# Designing a minibinder for a cyclic nucleotide-binding protein

The target is a cyclic nucleotide-binding protein from Zavarzinia.

Target sequence: MSLSEDAATLAGVPLFQGVDPARLKLIAFAAERQTVPAGTLLVRQGEAGDAVYVVLSGEASALVDAADGSTIRVGGVPAGTLFGEVALLADVPRTATVKADTEVAVLRLDADLFFDLVQEFPGVGIAVMRELARRLDRSTALLRDRR

Starting minibinder: MSRAEINALFRQPLVESLEEAIEVFRARGDLSPAGARFLRELEKLRDYVRDLIELAGNPDDPRYQERRRQVVDAYNALEEIVLSYQ

A model of the two together, with the target as the first chain:
């Protein structure tokens, strides 16, 4: 896997929209590439956030432990997906566990790298807020319609 | 810009979005039990994020640490309610 291929994956992530290709290569170079087997927990709900991740290949699931002790799959985490950013941006514990369903390759951006990028590209924070707003609007409409 | 300043820039628009969602549900007046629970969790989440904004100047305050966890709990409760309607 080349730096150019990793940078192309980053270009597809909404948070990095508008970041030039040369900068994406620098980000991919500064990040840590990890490959983990199926079943690995990449992040665990309730732990401190120290990094964000971009999935380069494979598939993962986001899981939440419900109050009744059951585990709920709240979404898929396919290639091209950024995860772990909420814990850093909101300064809260990990909101979900991310588990590899297959072998998964990720780019890991530690907190220093991530906050340097947010400072350099203020649009990153705006993109997260827009996505959260869209999720809230959709959830509100679904529950309002279903009563 | 510091991490604390970035955190503040993230939290304020989140509060505003939560307030908009809360008003949508309050305007209905005829909520099901699930809708009512969703509204209560929205209100909790909004209040906890507001508390994080106020307490961010002293993150060692035990209330700051408690609110950090409560935000996650409220967010996950919202997701649980939505998924139960699929």

All structures and binding changes described here are computational predictions, not experimental observations.

## Polar side chains on helices 3 and 1

Q: In trial 1, is N76S predicted to hurt the starting design's interaction with the target?

A: No, it is predicted to help greatly. The starting design has no reliable placement, whereas the mutant docks with Ser76, on helix 3, hydrogen-bonded to the target's Gln45. The shorter polar side chain may fit this spot more easily. This design becomes the running best.

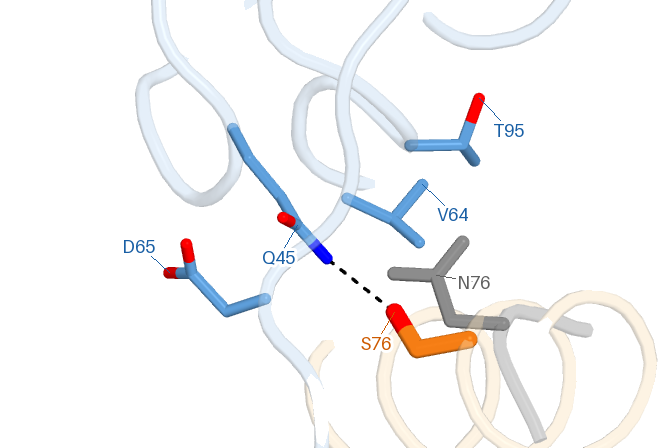
N76S, with the old side chain in gray, the new one in orange and the target's Gln45, Val64, Asp65 and Thr95 in blue. Here and below, any dashes link polar atoms that lie close in one sampled model; a bond that most other predictions lack is treated as absent in the text.

Q: Are R11K and A21K, both on helix 1, expected to increase affinity in trial 2?

A: Yes, an increase is expected. Lys11 keeps arginine's contact and backbone hydrogen bond with the target's Ala90 but gives up a salt bridge to Asp91. Lys21 touches the target's Leu136, as alanine did, and also forms a salt bridge with Asp137. That charge pair may outweigh the lost one, though neither mutation is tested alone. Both are carried forward.

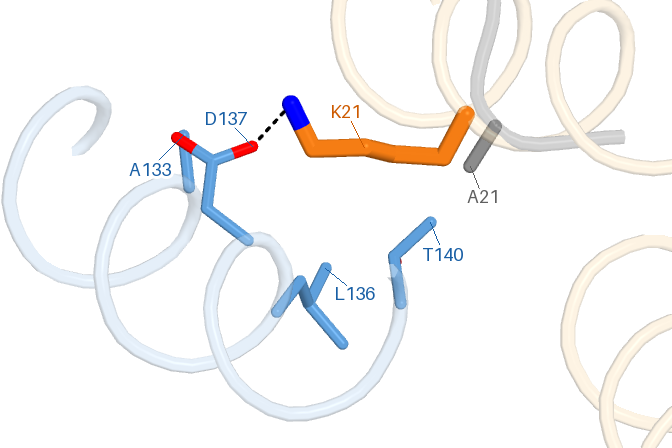
A21K beside the target's Ala133, Leu136, Asp137 and Thr140.

## The target's Asp91 loop and the region around Thr140

Q: Do R68Q and Y85A impair predicted binding in trial 3?

A: No, predicted binding stays about the same. On helix 3, Gln68 keeps arginine's hydrogen bond to the target's Asp91 backbone and its contact with Pro93, but loses the salt bridge to Asp91 and the contact with Val92. Near the binder's end, Ala85 loses tyrosine's packing against the target's Leu143 and Arg146 but retains a backbone hydrogen bond to Arg146. The lost contacts seem dispensable, and the running best is unchanged.

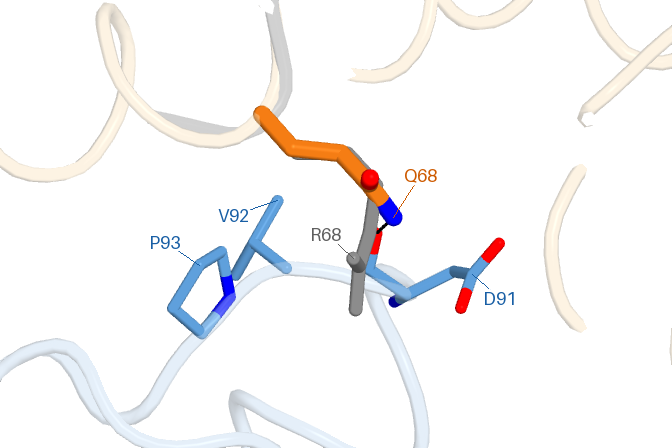
R68Q beside the target's Asp91, Val92 and Pro93.

Q: Could you tell me whether Y64H, in trial 4, is predicted to hurt the interaction?

A: Yes, it is predicted to hurt badly. Tyr64, on helix 3, hydrogen-bonds to the target's Asp91, and with histidine the binder cannot be placed reliably. Histidine can also donate a hydrogen bond, but may be too short to make this one. Tyr64 stays.

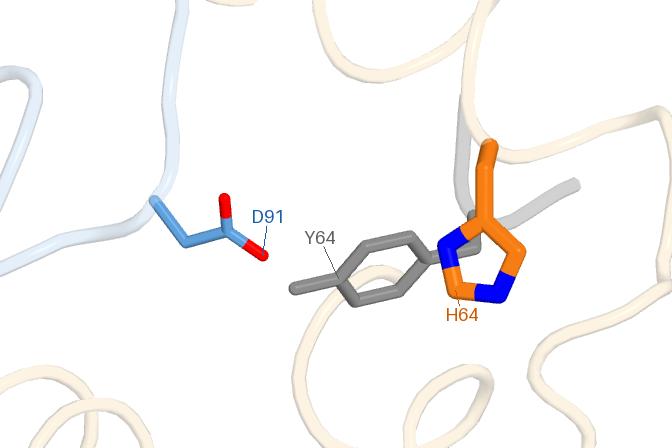
Y64H beside the target's Asp91.

Q: Is L42K expected to increase affinity in trial 5?

A: Yes, an increase is expected. Leu42, on helix 2, only grazes the target's Leu136, while Lys42 hydrogen-bonds to Thr140. A long side chain with a polar tip probably makes better use of this position. Elsewhere, the binder's Val82 gains contact with the target's Leu142, and its Ile81 loses contact with Leu143. L42K joins the running best.

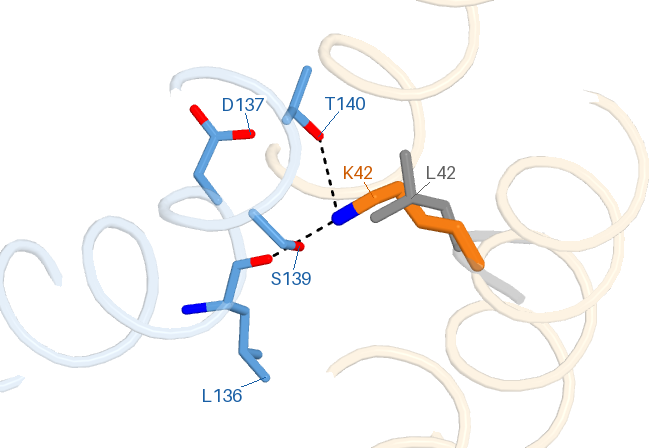
L42K beside the target's Leu136, Asp137, Ser139 and Thr140.

Q: Does R68Q alone impair predicted binding in trial 6?

A: No, predicted binding is left essentially intact. Glutamine again keeps the target's Asp91 backbone hydrogen bond and Pro93 contact, while dropping the salt bridge and Val92 contact. Positive charge appears unnecessary here. With no clear gain, the running best keeps Arg68.

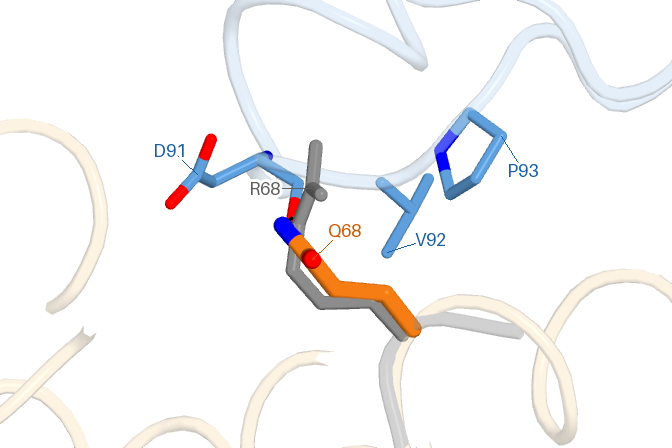
R68Q with the target's Asp91, Val92 and Pro93.

## Nonpolar contacts of helices 1 and 3

Q: In trial 7, is F25L predicted to hurt the interaction?

A: Yes, severe harm is predicted. Phe25, on helix 1, rests against the target's Leu143, and the leucine variant has no dependable docking. Leucine is also hydrophobic, so the ring's size or shape may be what matters. Phe25 stays.

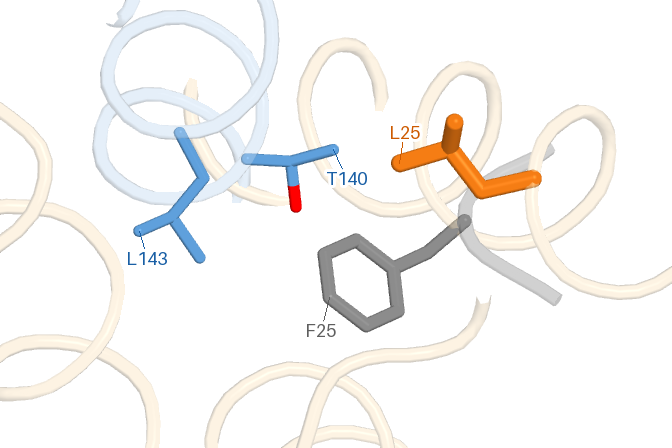
F25L, laid onto the earlier design's pose, near the target's Thr140 and Leu143.

Q: Are I6A, F10L, F25Y and E80W together expected to increase affinity in trial 8?

A: No, a large decrease is expected, and the placement becomes uncertain. In the running best, Ile6 touches the target's Phe115 and Gln119, and Phe10 nestles among Leu89, Val118, Gly125, Val128 and Met129. Smaller side chains could leave this mostly hydrophobic patch underfilled. F25Y also adds a hydroxyl near the target's Leu143, and E80W puts a bulky ring by its Ala66 and Ile72, while removing a negative charge near its Asp68. No single mutation can be blamed, and none is kept.

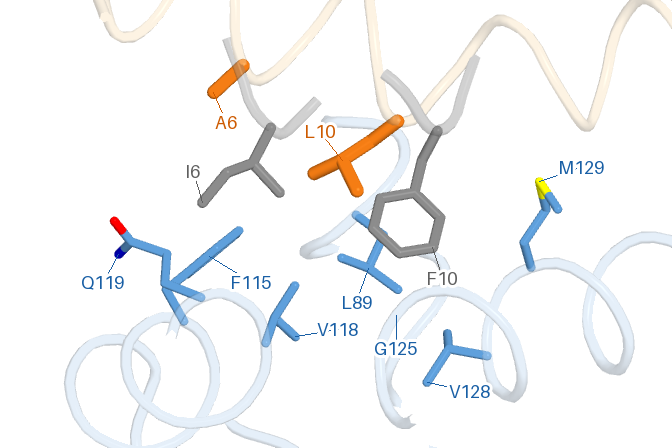
F10L and I6A, laid onto the earlier design's pose, near the target's Leu89, Phe115, Val118, Gln119 and Met129.

Q: Does L14P impair predicted binding in trial 9?

A: Yes, predicted binding is severely impaired. Leu14 lies against the target's Leu132 and Leu136, and the proline variant finds no convincing fit. Proline offers less hydrophobic reach and, directly after the binder's Pro13, may distort helix 1. Leu14 stays.

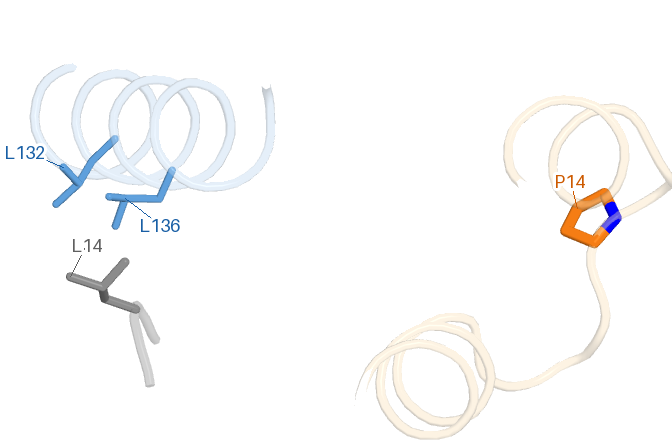
L14P, laid onto the earlier design's pose, near the target's Leu132 and Leu136.

Q: Are M1P, Y75I, E79M and V82A, in trial 10, predicted to hurt the interaction?

A: Yes, they are predicted to hurt greatly, leaving no reliable placement. In the running best, Met1 makes a backbone hydrogen bond to the target's Gln119. On helix 3, Tyr75 spans the target's Val64, Thr95 and Leu136, Glu79 touches Val74, and Val82 meets Ser139 and Leu142. Shrinking positions 75 and 82 plausibly costs packing, but the effects cannot be separated. The set is dropped.

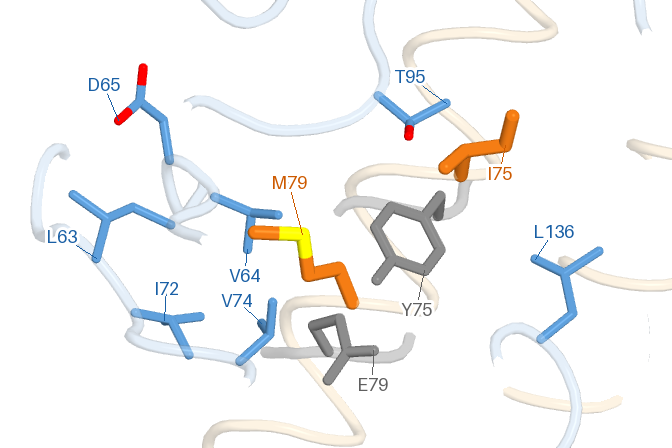
Y75I and E79M, laid onto the earlier design's pose, near the target's Val64, Val74, Thr95 and Leu136.

## Helix 3 against the target's loops

Q: Are V72F and E79R expected to increase affinity in trial 11?

A: No, a large decrease is expected. The binder's Val72 fits among the target's Gln45, Pro93 and Thr95, whereas Phe72 touches Gly46 and Pro93. Arg79 leaves the target's Val74 for Arg135. The whole binder shifts, and its Asn7 loses a hydrogen bond to the target's Leu89 backbone. The ring may be too large for valine's niche, though Arg79 could also be responsible. Neither is kept.

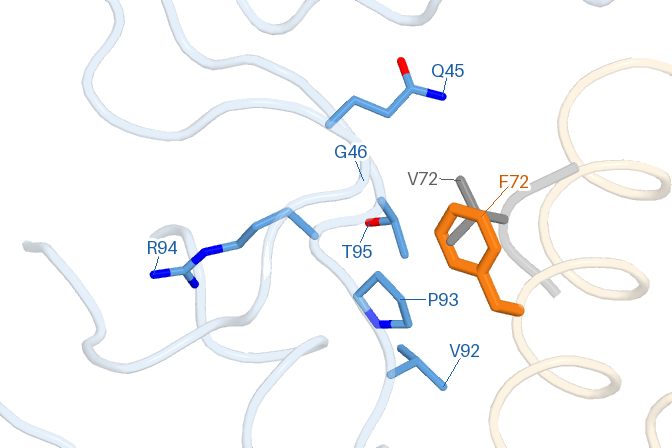
V72F beside the target's Gln45, Gly46, Pro93 and Thr95.

Q: Do F25L and V72A impair predicted binding in trial 12?

A: Yes, predicted binding is impaired. Leu25 makes no lasting contact where phenylalanine met the target's Leu143. Ala72 touches the target's Val92 and Pro93 but no longer reaches Gln45 or Thr95. The pair fares less badly than F25L alone, which the contacts do not clearly explain. The running best stands.

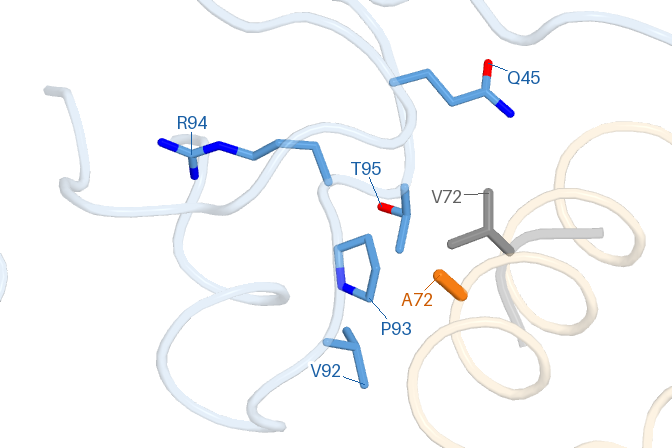
V72A beside the target's Gln45, Val92, Pro93 and Thr95.

Q: In trial 13, is Y64F predicted to hurt the interaction?

A: Yes, serious harm is predicted. Phenylalanine keeps the ring but lacks the hydroxyl that bonds to the target's Asp91, and the docking becomes unreliable. Together with Y64H, this suggests that position 64 needs a hydrogen-bond donor with tyrosine's reach. Tyr64 stays.

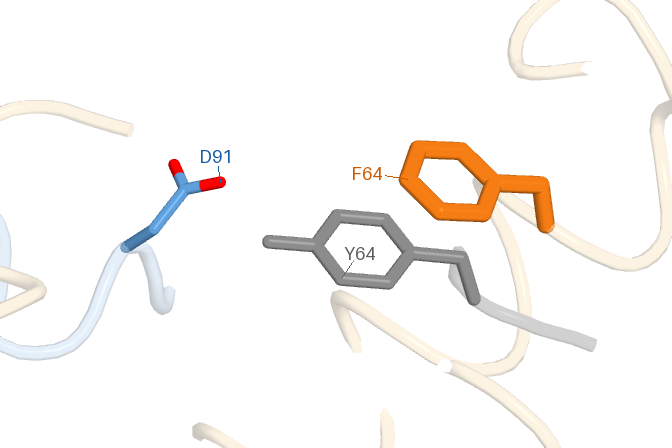
Y64F, laid onto the earlier design's pose, near the target's Asp91.

## Along helix 1 and across to position 79

Q: Is R3S expected to increase affinity in trial 14?

A: No, a large decrease is expected. Arg3 lies along the target's Ala111 and Phe115 and forms a salt bridge with Asp112, while serine holds no stable contact. The binder's Asn7 also loses its hydrogen bonds to the target's Leu88 and Leu89 backbone. Arginine's length and charge seem to secure this end of helix 1, and it stays.

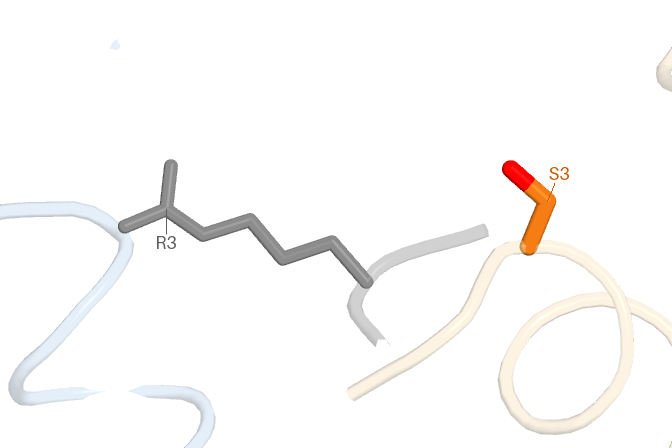
R3S, with the old binder laid onto the new pose and no target residue close enough to be drawn.

Q: Do K11R, L14V, F25T and E79L impair predicted binding in trial 15?

A: Yes, predicted binding is strongly impaired. Arg11 keeps the hydrogen bond to the target's Ala90 backbone, though not the packing there, and Leu79 touches Val74 as glutamate did. Val14 and Thr25 lose their predecessors' contacts with the target's Leu132, Leu136 and Leu143. These shortened side chains are plausible causes, but neither is isolated. Nothing is carried forward.

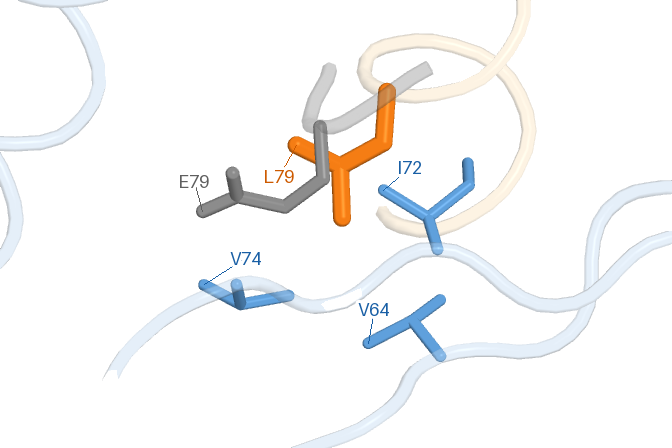
E79L beside the target's Val64, Ile72 and Val74.

## The face of helix 3

Q: Are R68Q and V72S, in trial 16, predicted to hurt the interaction?

A: Yes, they are predicted to hurt greatly. Gln68 trades arginine's salt bridge and packing for a further hydrogen bond to the target's Asp91. Ser72 hydrogen-bonds to the target's Pro93 and Arg94 backbone but loses valine's contacts with Gln45 and Thr95. Because R68Q alone changes little, V72S is the likelier cause, and new hydrogen bonds apparently cannot replace a snug nonpolar fit. The pair is dropped.

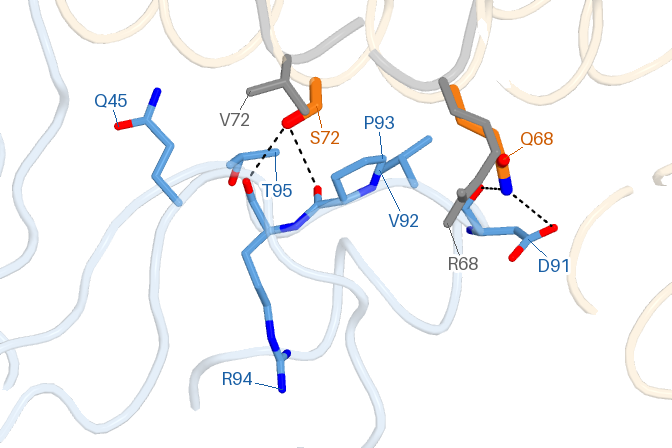
V72S and R68Q beside the target's Gln45, Asp91, Pro93, Arg94 and Thr95.

Q: Are R68Q, R69V, E79M and S84R expected to increase affinity in trial 17?

A: Yes, an increase is expected. Gln68 keeps the target's Asp91 backbone hydrogen bond and Pro93 contact, and Val69 gives up only arginine's glancing touch on Pro93. Met79 extends glutamate's contact with the target's Val74 to include Leu136. Where Ser84 had no regular partner, Arg84 forms a salt bridge with the target's Asp68, hydrogen-bonds to its Ser70 and leans on its Ile72.

The new contacts at positions 79 and 84 plausibly drive the gain, even though the binder's Lys21 loses its salt bridge, but neither mutation is tested alone. All four are carried forward.

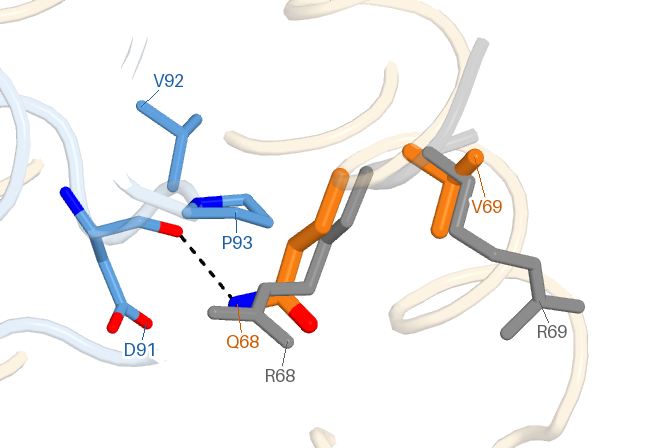
R68Q and R69V beside the target's Asp91, Val92 and Pro93.

## What this target wants from a binder

The best design overall comes from trial 17 and carries R11K, A21K, L42K, R68Q, R69V, N76S, E79M and S84R. Its interface is modelled with confidence, and it is predicted to bind far better than the starting design.

Final sequence: MSRAEINALFKQPLVESLEEKIEVFRARGDLSPAGARFLREKEKLRDYVRDLIELAGNPDDPRYQERQVQVVDAYSALMEIVLRYQ

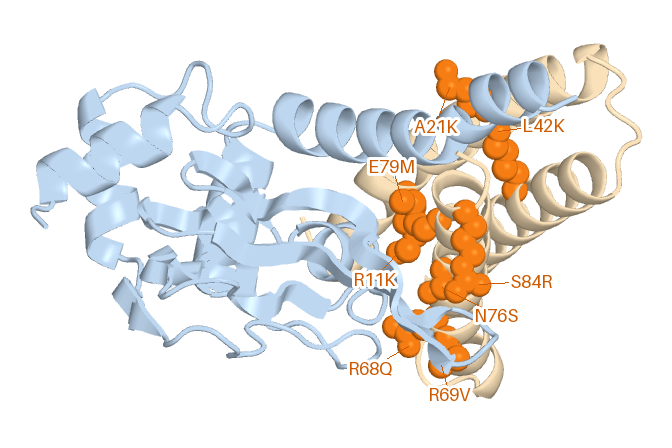
The final complex, with the target in pale blue, the binder in pale orange and side chains that differ from the start as orange spheres.

On helix 1, the predictions favor a long, positive Arg3 beside the target's Asp112, and Asn7 and Lys11 bonding to the target's backbone from Leu88 to Ala90. They also favor substantial hydrophobic side chains at binder positions 6, 10 and 14, covering the target's Phe115, Leu89 and Leu132, though the evidence for 6 and 10 comes from combined mutations. Phe25 is preferred over leucine, even though it makes no steady contact in the final model.

Near the target's Asp137, the predictions favor lysines at binder positions 21 and 42, with Lys42 holding the salt bridge in the final complex.

On helix 3, they favor Tyr64 for its hydroxyl at the target's Asp91, a compact nonpolar Val72 against Pro93 and Thr95, and a small polar Ser76 at Gln45. The binder's Tyr75, Met79 and Val82 gather around the target's Leu136, and Arg84 complements its Asp68, although these are never tested singly. Binder position 68 accepts arginine or glutamine.

The predictions argue against shortening the binder's Arg3, putting proline at position 14, or replacing Tyr64 with histidine or phenylalanine. They also disfavor every tested design that shrinks the hydrophobic side chains of helix 1 or makes position 72 larger, smaller or polar.